Biochemist: The target is a YfiR family protein from Comamonadaceae, possibly just one domain of it.

Target sequence: MSVRPALPPDRARRRLLAAAAALLPLAAGAQGLAPPRDTLVKAAFLHKFASFVEWPPGAFPKADAPLRIGILGDDLLWRDLNELAHDRDRDGHPVQVARLAPADALAGFHILYIKASSPARIADLLAGVPEGTLTIADSDGAHPRGAVLSFYLEDGRVRFGVSPDAAARQKLRLSPRLLAIARIVQ

Starting minibinder: MEEERRRLERALERLLRRLERRIRYYRFVLRFLAAGGGGDPEVLAYFRRSFRKAKRAYRAVRRAYRRLRR

Folding the sequences together gives this model.
């Protein structure tokens, strides 16, 4: 006759299972703070990206020439970035943030952000962008052709990919520290 | 009952994986935004607090999961 270890009664096991299940909502919902808007997180990333990029000679004709950022397709992001950048220089360059309309020229920026409904639409817009531009895409899809950086969602959270090939075509040097933490794409 | 237990085991496993991804994400954001100083204090404070909370939640769920499997 085998001596079996005492099993908990079915009621005790059911109570343990119910108690464990009750912990799930508490673990998921007990943060206490609303998450920042996705546009605030993206604005923080955009502002920080400049610290990881070296523009070619002549991009800043004077030591205090502004760092120019163009935002196309997301007015909330433009507002959040403009507010974040207001009192913050980038290596001695005052930051200027422009809200762009679809018909506006996409030249004259060190950083150009484009949000559109598809990667193909963004790729079309980027085809006319001059050399020396950190191009940043935001769409529901794959990394657009011509974008140096792209935002994407992973588990509902903002992340970004980087294309070293696109950076090279733009004559931008990316810090290895940026490459180490981004998703590398072609 | 056994189906309920297996369903709960799989739910806790999914929650642990989700919390692991969340912890990795918060670490990524904090490493990126805090590097070299000059990060937005409100954004950093949110992610620091969220990182701590996610780690605590992960440990609590892991303990519950291990007890369920005994």
């Amino acid at each position: 006759m085998s001596v079996r270890p005492a099993l908990p009664p079915d009621r005790a096991r059911r109570r343990l299972l119910a108690a464990a299940a009750a912990l799930l909502p508490l673990a998921a919902g007990a943060q206490g703070l609303a998450p920042p808007r996705d546009t605030l997180v993206k604005a923080a990333f955009l502002h920080k990206f400049a610290s990881f990029v070296e523009w070619p000679p002549g991009a800043f004709p004077k030591a205090d020439a502004p760092l120019r950022i163009g935002i196309l397709g997301d007015d909330l992001l433009w507002r959040d970035l403009n507010e974040l950048a207001h009192d913050r220089d980038r290596d001695g360059h005052p930051v200027q943030v422009a809200r762009l309309a679809p018909a506006d020229a996409l030249a004259g920026f060190h950083i150009l952000y484009i949000k559109a409904s598809s990667p193909a639409r963004i790729a079309d817009l980027l085809a006319g962008v001059p050399e020396g531009t950190l191009t940043i895409a935001d769409s529901d899809g794959a990394h657009p052709r011509g974008a140096v950086l792209s935002f994407y969602l992973e588990d509902g959270r903002v992340r970004f990919g980087v294309s070293p090939d696109a950076a090279a075509r733009q004559k931008l040097r990316l810090s290895p520290r940026l490459l180490a933490i981004a998703r590398i794409v072609q | 009952m056994e189906e309920e237990r297996r369903r709960l085991e799989r739910a806790l496993e999914r929650l642990l994986r989700r919390l692991e991804r969340r912890i990795r994400y918060y670490r990524f954001v904090l490493r990126f935004l805090a590097a070299g100083g000059g990060g937005d204090p409100e954004v950093l404070a949110y992610f620091r607090r969220s990182f701590r909370k996610a780690k605590r939640a992960y440990r609590a769920v892991r303990r519950a999961y291990r007890r369920l499997r005994r």

Structural biologist: All the structures and outcomes here are computed by a prediction model rather than measured, so real binding may differ.

Biochemist: What do p.Ala35Glu and p.Phe47Trp do to the binder?

Structural biologist: Predicted binding is essentially unchanged, so the starting sequence remains the working design. Glu35, in the loop between the binder's helices, keeps its backbone hydrogen bond to target Lys48, packs against Phe52 and adds a salt bridge to Arg177. Trp47, in the second helix, covers target Pro36 and Val41 as phenylalanine did. The pose shifts and the binder's N-terminal contacts loosen, perhaps cancelling any gain.

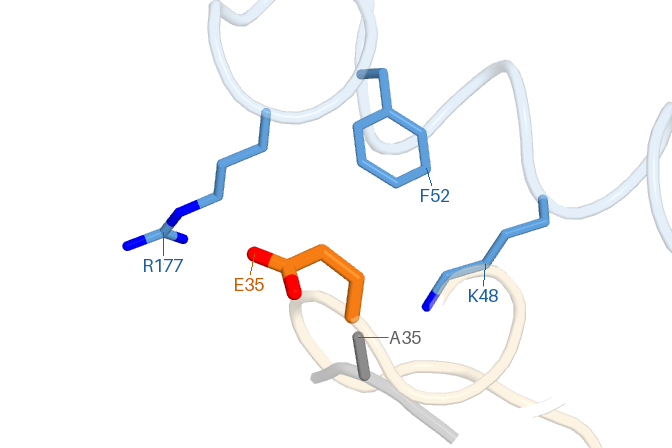
Binder p.Ala35Glu beside target Lys48, Phe52 and Arg177, with the old side chain gray, the new one orange and target residues blue. The close-ups each come from a single predicted structure, whose polar contacts are dashed; some don't hold up in repeat predictions, and the text doesn't count them.

Biochemist: And p.Tyr25Val with p.Leu68Val, one in each helix?

Structural biologist: That candidate underperforms in silico and is dropped. It has no reliable pose, so only the old contacts can guide us. Binder Tyr25 lay along the target strand from Arg157 to Arg159, hydrogen bonding to the Val158 backbone, while Leu68 touched target Leu17. Valine is shorter than either and has no hydroxyl, so both contacts may suffer.

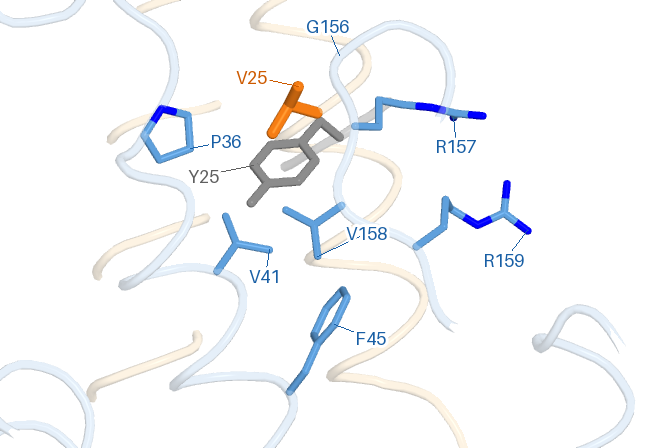
Binder p.Tyr25Val with target Phe45 and Gly156 to Arg159.

Biochemist: How about p.Tyr25Leu, p.Phe32Leu, p.Asp40Ala and p.Phe47Met together?

Structural biologist: This is expected to be a much weaker binder, again without a trustworthy pose, and is discarded. Tyr25 loses its ring, as does Phe47. So does Phe32, which sat late in the first helix against a hydrophobic target patch of Phe45, Phe49, Phe52, Phe160 and Ile181. Loop residue Asp40 made little contact. Stripping out so much aromatic packing at once is a plausible cause.

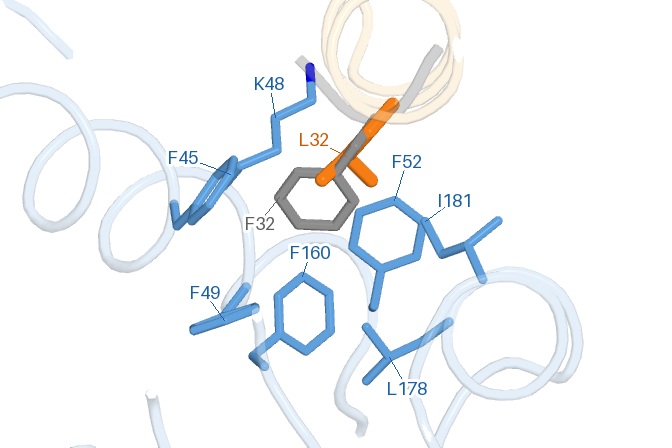
Binder p.Phe32Leu, laid onto the earlier design's pose, with target Phe45, Phe52 and Phe160.

Biochemist: What happens with p.Phe32Trp, p.Asp40Val and p.Arg49Ile?

Structural biologist: The candidate performs about equally in silico, so the working design stands. Trp32 covers the same patch as phenylalanine, and Val40 gains nonpolar contact with target Ala44 and Leu84. In the second helix, Ile49 gives up the arginine's contact with target Leu33. The pose shifts, and gains and losses seem to balance.

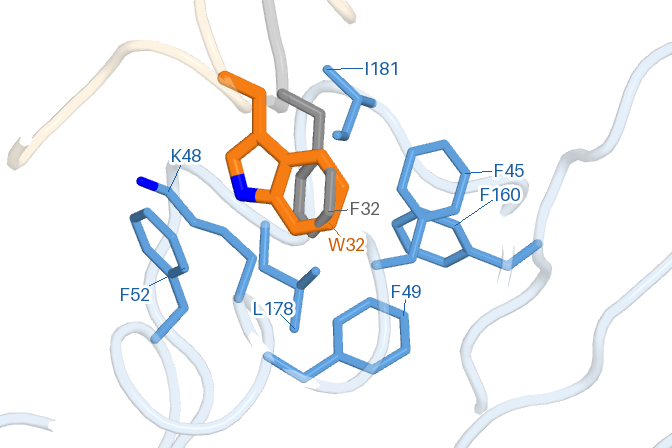
Binder p.Phe32Trp among target Phe45, Phe49, Phe52 and Phe160.

Biochemist: Next come p.Ser50Tyr in the second helix and p.Arg70Ala at the C-terminus.

Structural biologist: The pair is predicted to bind far more tightly and becomes the working design. Ser50 had no consistent partner, whereas Tyr50 packs against Leu33, Pro35 and Pro36 in a target loop and hydrogen bonds to the Ala34 backbone. Aromatic rings stack well on prolines, and exposed loop backbone offers partners for a hydroxyl. Ala70 only grazes target Arg15, so tyrosine is the likelier cause, though it is not isolated and the pose also moves.

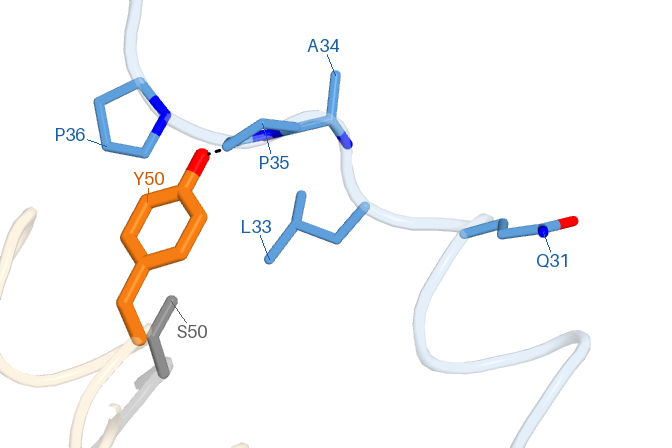
Binder p.Ser50Tyr with target Leu33, Ala34, Pro35 and Pro36.

Biochemist: What about p.Leu12Ser, p.Val29Asp and p.Lys53Arg?

Structural biologist: They are predicted to destabilize the complex greatly and are not kept. In the first helix, Ser12 nearly loses leucine's contact with target Leu23. Asp29 forms a salt bridge with target Arg159 but puts a charge against Phe45, which is probably costly. In the second helix, Arg53 still touches target Leu33 but lacks lysine's hydrogen bond to the Gly29 backbone. Binder Tyr25 also lets go of target Val158.

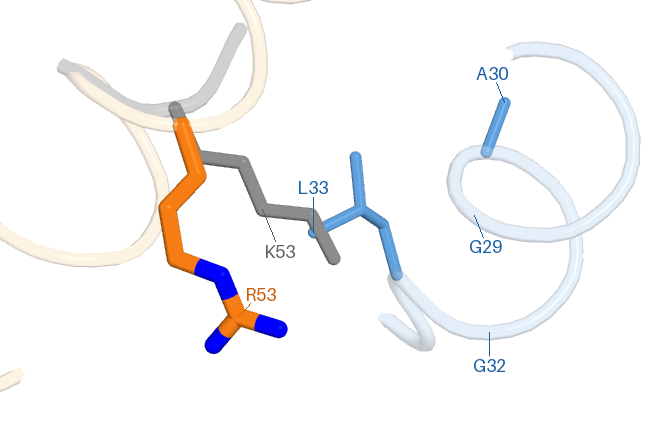
Binder p.Lys53Arg near target Gly29, Ala30, Gly32 and Leu33.

Biochemist: How do p.Arg22Ala, p.Glu42Lys, p.Val43Thr and p.Ala57Phe fare?

Structural biologist: This candidate outperforms the working design in silico and replaces it. In the second helix, Phe57 reaches target Leu26, Ala30 and Leu33, a nonpolar surface that alanine hardly touched. Ala22, in the first helix, removes a positive charge near target Arg157. Either could help. Thr43 stays marginal, and Lys42 trades a salt bridge with target Arg88 for likely repulsion, so some substitutions may simply be carried along.

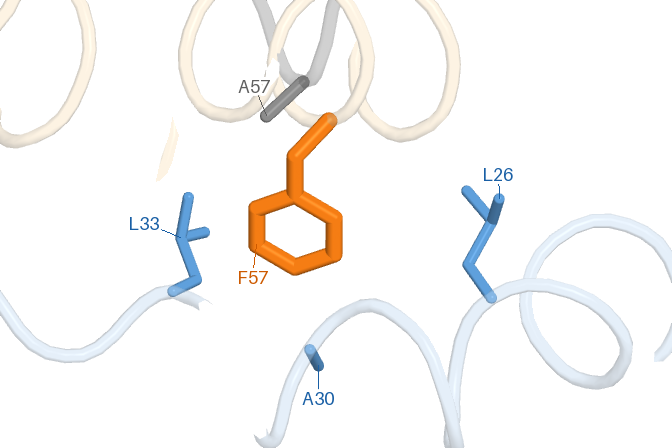
Binder p.Ala57Phe with target Leu26, Ala30 and Leu33.

Biochemist: And p.Leu12Phe with p.Tyr26Lys, both in the first helix?

Structural biologist: A much weaker binder is expected, and neither is retained. Phe12 finds target Ala19 and Ala22, but Lys26 abandons the packing that tyrosine made on target Pro36. Binder Tyr46 loses that proline too, and Tyr50 slips off target Leu33. The aromatic cover over this loop appears to come apart.

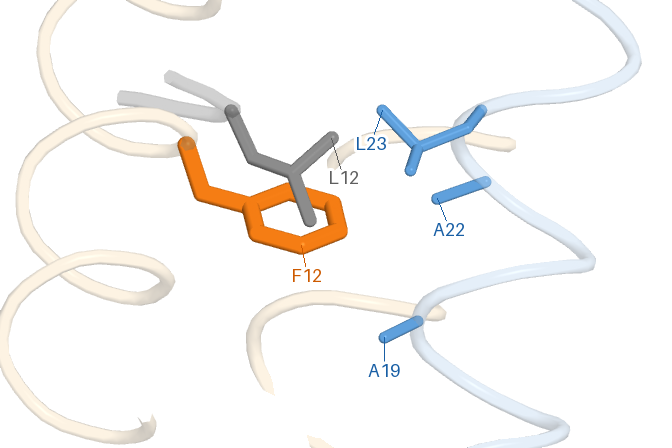
Binder p.Leu12Phe near target Ala19, Ala22 and Leu23.

Biochemist: What follows from p.Met1Glu, p.Arg5Leu and p.Leu33Gly?

Structural biologist: The candidate underperforms by a wide margin in silico and is set aside. Near the N-terminus, Leu5 takes over the contact with target Leu16 that Glu1 gives up. Binder Leu33, at the end of the first helix, packed on target Ala44 and Lys48, with a backbone hydrogen bond to the lysine. Glycine loses nearly all of that, and its flexibility may loosen the helix end.

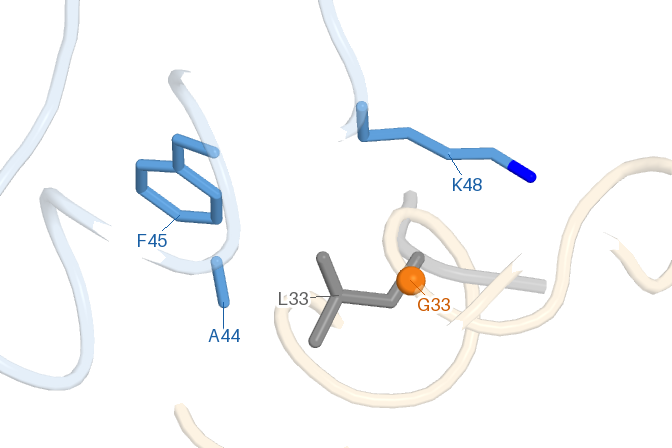
Binder p.Leu33Gly with target Ala44, Phe45 and Lys48.

Biochemist: Then p.Tyr25Trp, p.Phe32Asn and p.Ala70Ser?

Structural biologist: Predicted binding is far weaker, no dependable pose emerges, and the working design stays. Asparagine would place a polar amide on the target's hydrophobic patch, and tryptophan may not reproduce Tyr25's fit along the strand. Terminal Ala70 reached target Arg15 through its backbone, which serine could in principle do too.

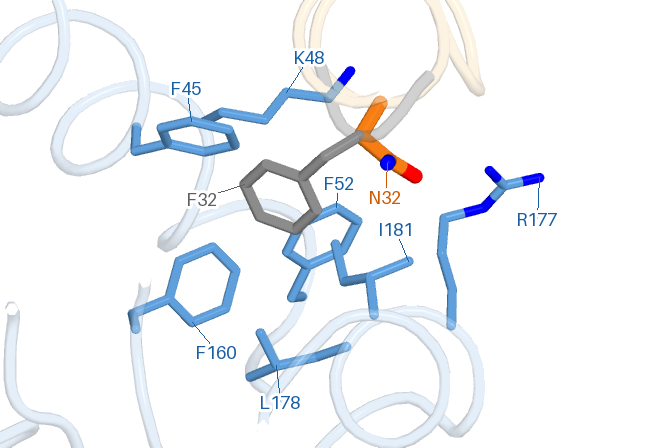
Binder p.Phe32Asn with target Phe45, Phe52, Phe160 and Ile181.

Biochemist: What do p.Phe32Val, p.Ala54Val and p.Ala64Val give?

Structural biologist: They are predicted to stabilize the complex, giving a new working design. Val32 covers less than phenylalanine but still touches target Phe45, Phe160 and Ile181. In the second helix, Val54 only brushes target Leu33, while Val64 keeps Leu23 and moves from Ala22 to Ala20. Binder Arg5 and Leu8 regain target Leu17. Better seating along that target helix may explain the gain, and a ring at binder position 32 is apparently dispensable.

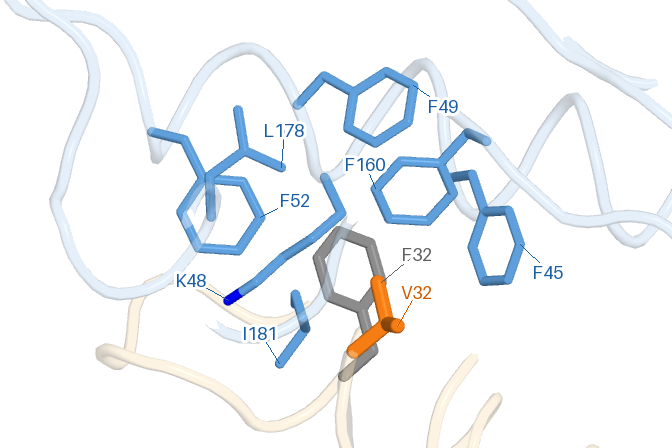
Binder p.Phe32Val with target Phe45, Phe160 and Ile181.

Biochemist: How about p.Leu15Val and p.Val64Leu?

Structural biologist: Expected binding is much the same, so they are not adopted. Val15, in the first helix, still meets target Ala27, and Leu64 adds Ala19 to its target partners. Binder Leu8, Leu12 and Leu68 each lose some packing on that same target helix, so the contact seems merely redistributed.

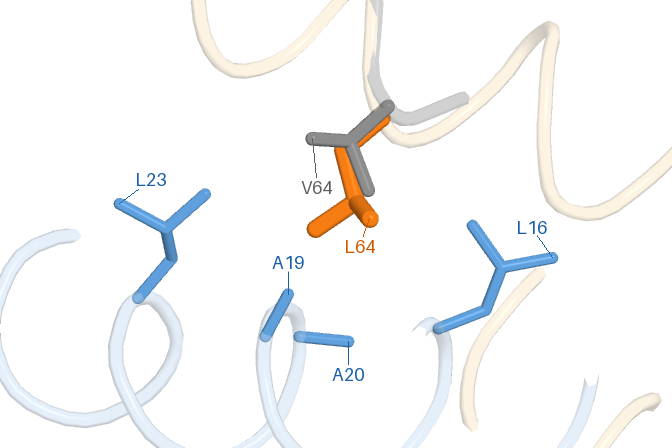
Binder p.Val64Leu near target Ala19, Ala20 and Leu23.

Biochemist: And p.Arg18Thr, p.Leu33Phe and p.Asp40Glu?

Structural biologist: This one is predicted to bind more weakly and is passed over. Position 18, in the first helix, had little contact to lose. Binder Phe33 keeps target Ala44 and Lys48 but loses Phe45 and the backbone hydrogen bond. Glu40 drops aspartate's salt bridge with target Arg88 and approaches Asp87, a like charge. Either may contribute, and the pose also shifts.

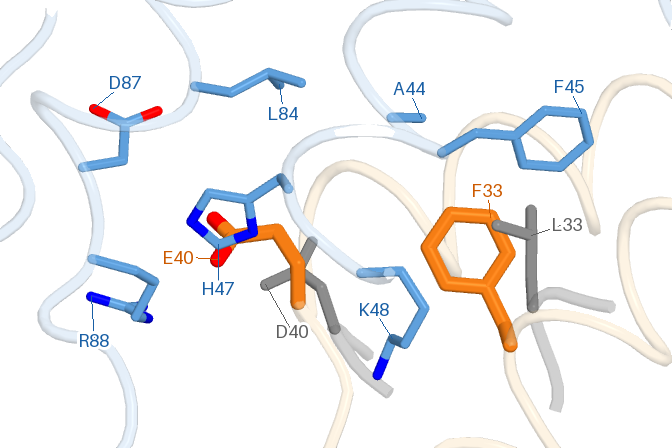
Binder p.Asp40Glu and p.Leu33Phe with target Ala44, Phe45, Lys48, Asp87 and Arg88.

Biochemist: What about p.Met1Arg, p.Val32Trp and p.Tyr50Val?

Structural biologist: It heavily underperforms in silico and is not carried forward. Arg1 loses methionine's packing on target Arg14 and Leu17, while Trp32 spreads widely over the hydrophobic patch. Val50 keeps only Pro36 of the target loop and loses the hydrogen bond. Since an earlier candidate tolerated Trp32, removing Tyr50 is the stronger suspect.

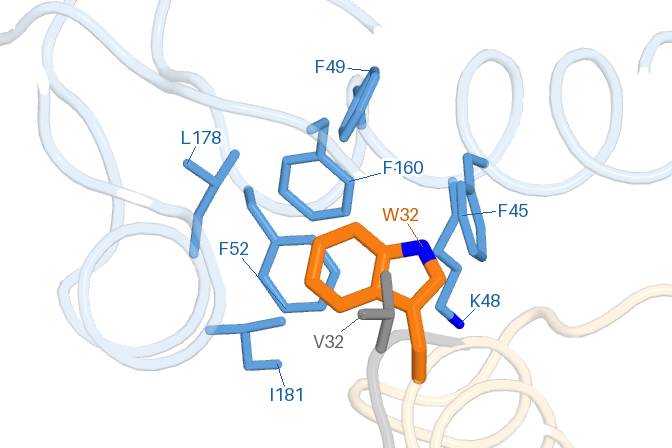
Binder p.Val32Trp among target Phe45, Phe49, Phe52 and Phe160.

Biochemist: How does p.Tyr26Phe with p.Leu33Phe compare?

Structural biologist: It is expected to be a weaker binder, so the working design holds. Phe26 still rests on target Pro36, and binder Phe33 keeps all of leucine's partners and its hydrogen bond. The contacts do not explain the decline, although both candidates carrying Phe33 fall short.

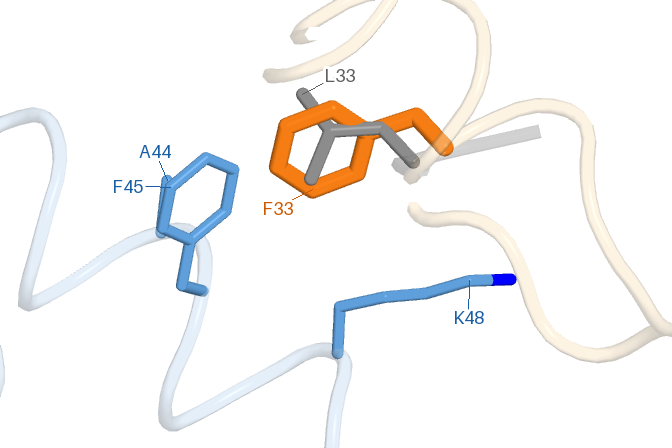
Binder p.Leu33Phe beside target Ala44, Phe45 and Lys48.

Biochemist: And p.Leu8Ile, p.Tyr50Lys and p.Val61Arg?

Structural biologist: These are predicted to destabilize the complex and are left out. Ile8 keeps target Leu17 and Ala20 but loses Ala21. Arg61, in the second helix, gains packing and a hydrogen bond to the backbone of target Leu23. Lys50 only skims target Gly32, and binder Tyr46 leaves target Pro36. Losing the hold on that loop probably outweighs the new bond.

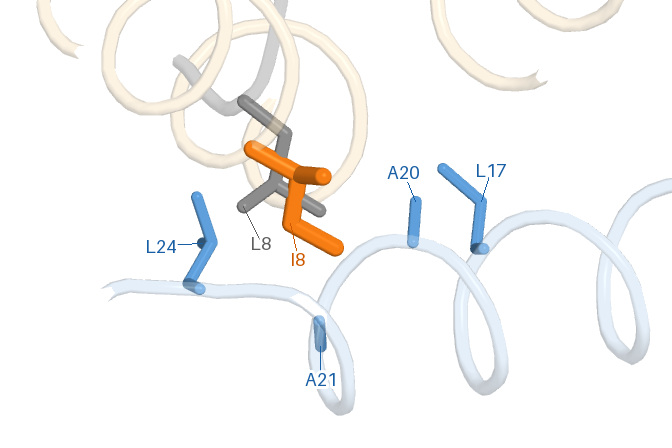
Binder p.Leu8Ile with target Leu17, Ala20, Ala21 and Leu24.

Biochemist: Which design comes out best overall?

Structural biologist: The working design, which carries p.Arg22Ala, p.Phe32Val, p.Glu42Lys, p.Val43Thr, p.Ser50Tyr, p.Ala54Val, p.Ala57Phe, p.Ala64Val and p.Arg70Ala. It is predicted to bind far more tightly than the start, with a confidently modelled interface.

Final sequence: MEEERRRLERALERLLRRLERAIRYYRFVLRVLAAGGGGDPKTLAYFRRYFRKVKRFYRAVRRVYRRLRA

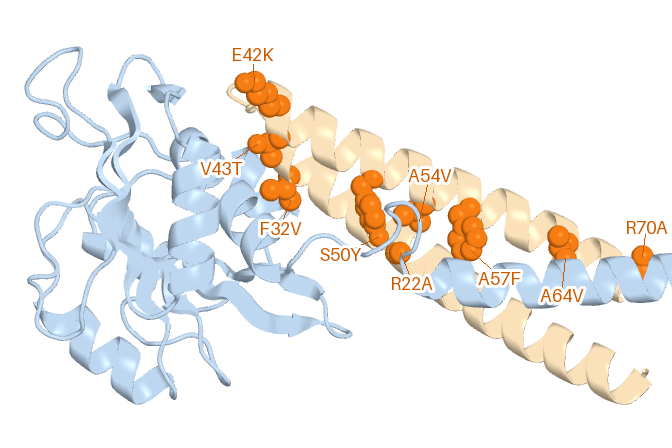
The final complex, with the target pale blue, the binder pale orange and side chains that differ from the start as orange spheres.

Biochemist: So what does this target want from a binder?

Structural biologist: The predictions favor broad nonpolar packing anchored by hydrogen bonds to the target's backbone, though no substitution was assessed alone. They favor Tyr50 on the target loop from Leu33 to Pro36, flanked by aromatics at binder positions 26, 46, 47 and 57, and Tyr25 against the strand at Val158. Binder positions 29 and 32 suit nonpolar side chains facing target Phe45, and valine suffices at both. Leucine is preferred at binder position 33, beside target Lys48, while aliphatic residues at 8, 12, 15 and 64 line the target helix from Leu17 to Ala27.

The predictions argue against replacing Tyr25 or Tyr50, putting polar or charged side chains at binder positions 12, 29 or 32, and using lysine at 26 or glycine or phenylalanine at 33. Added salt bridges bring no evident benefit in these candidates, so the predictions favor preserving the packing first.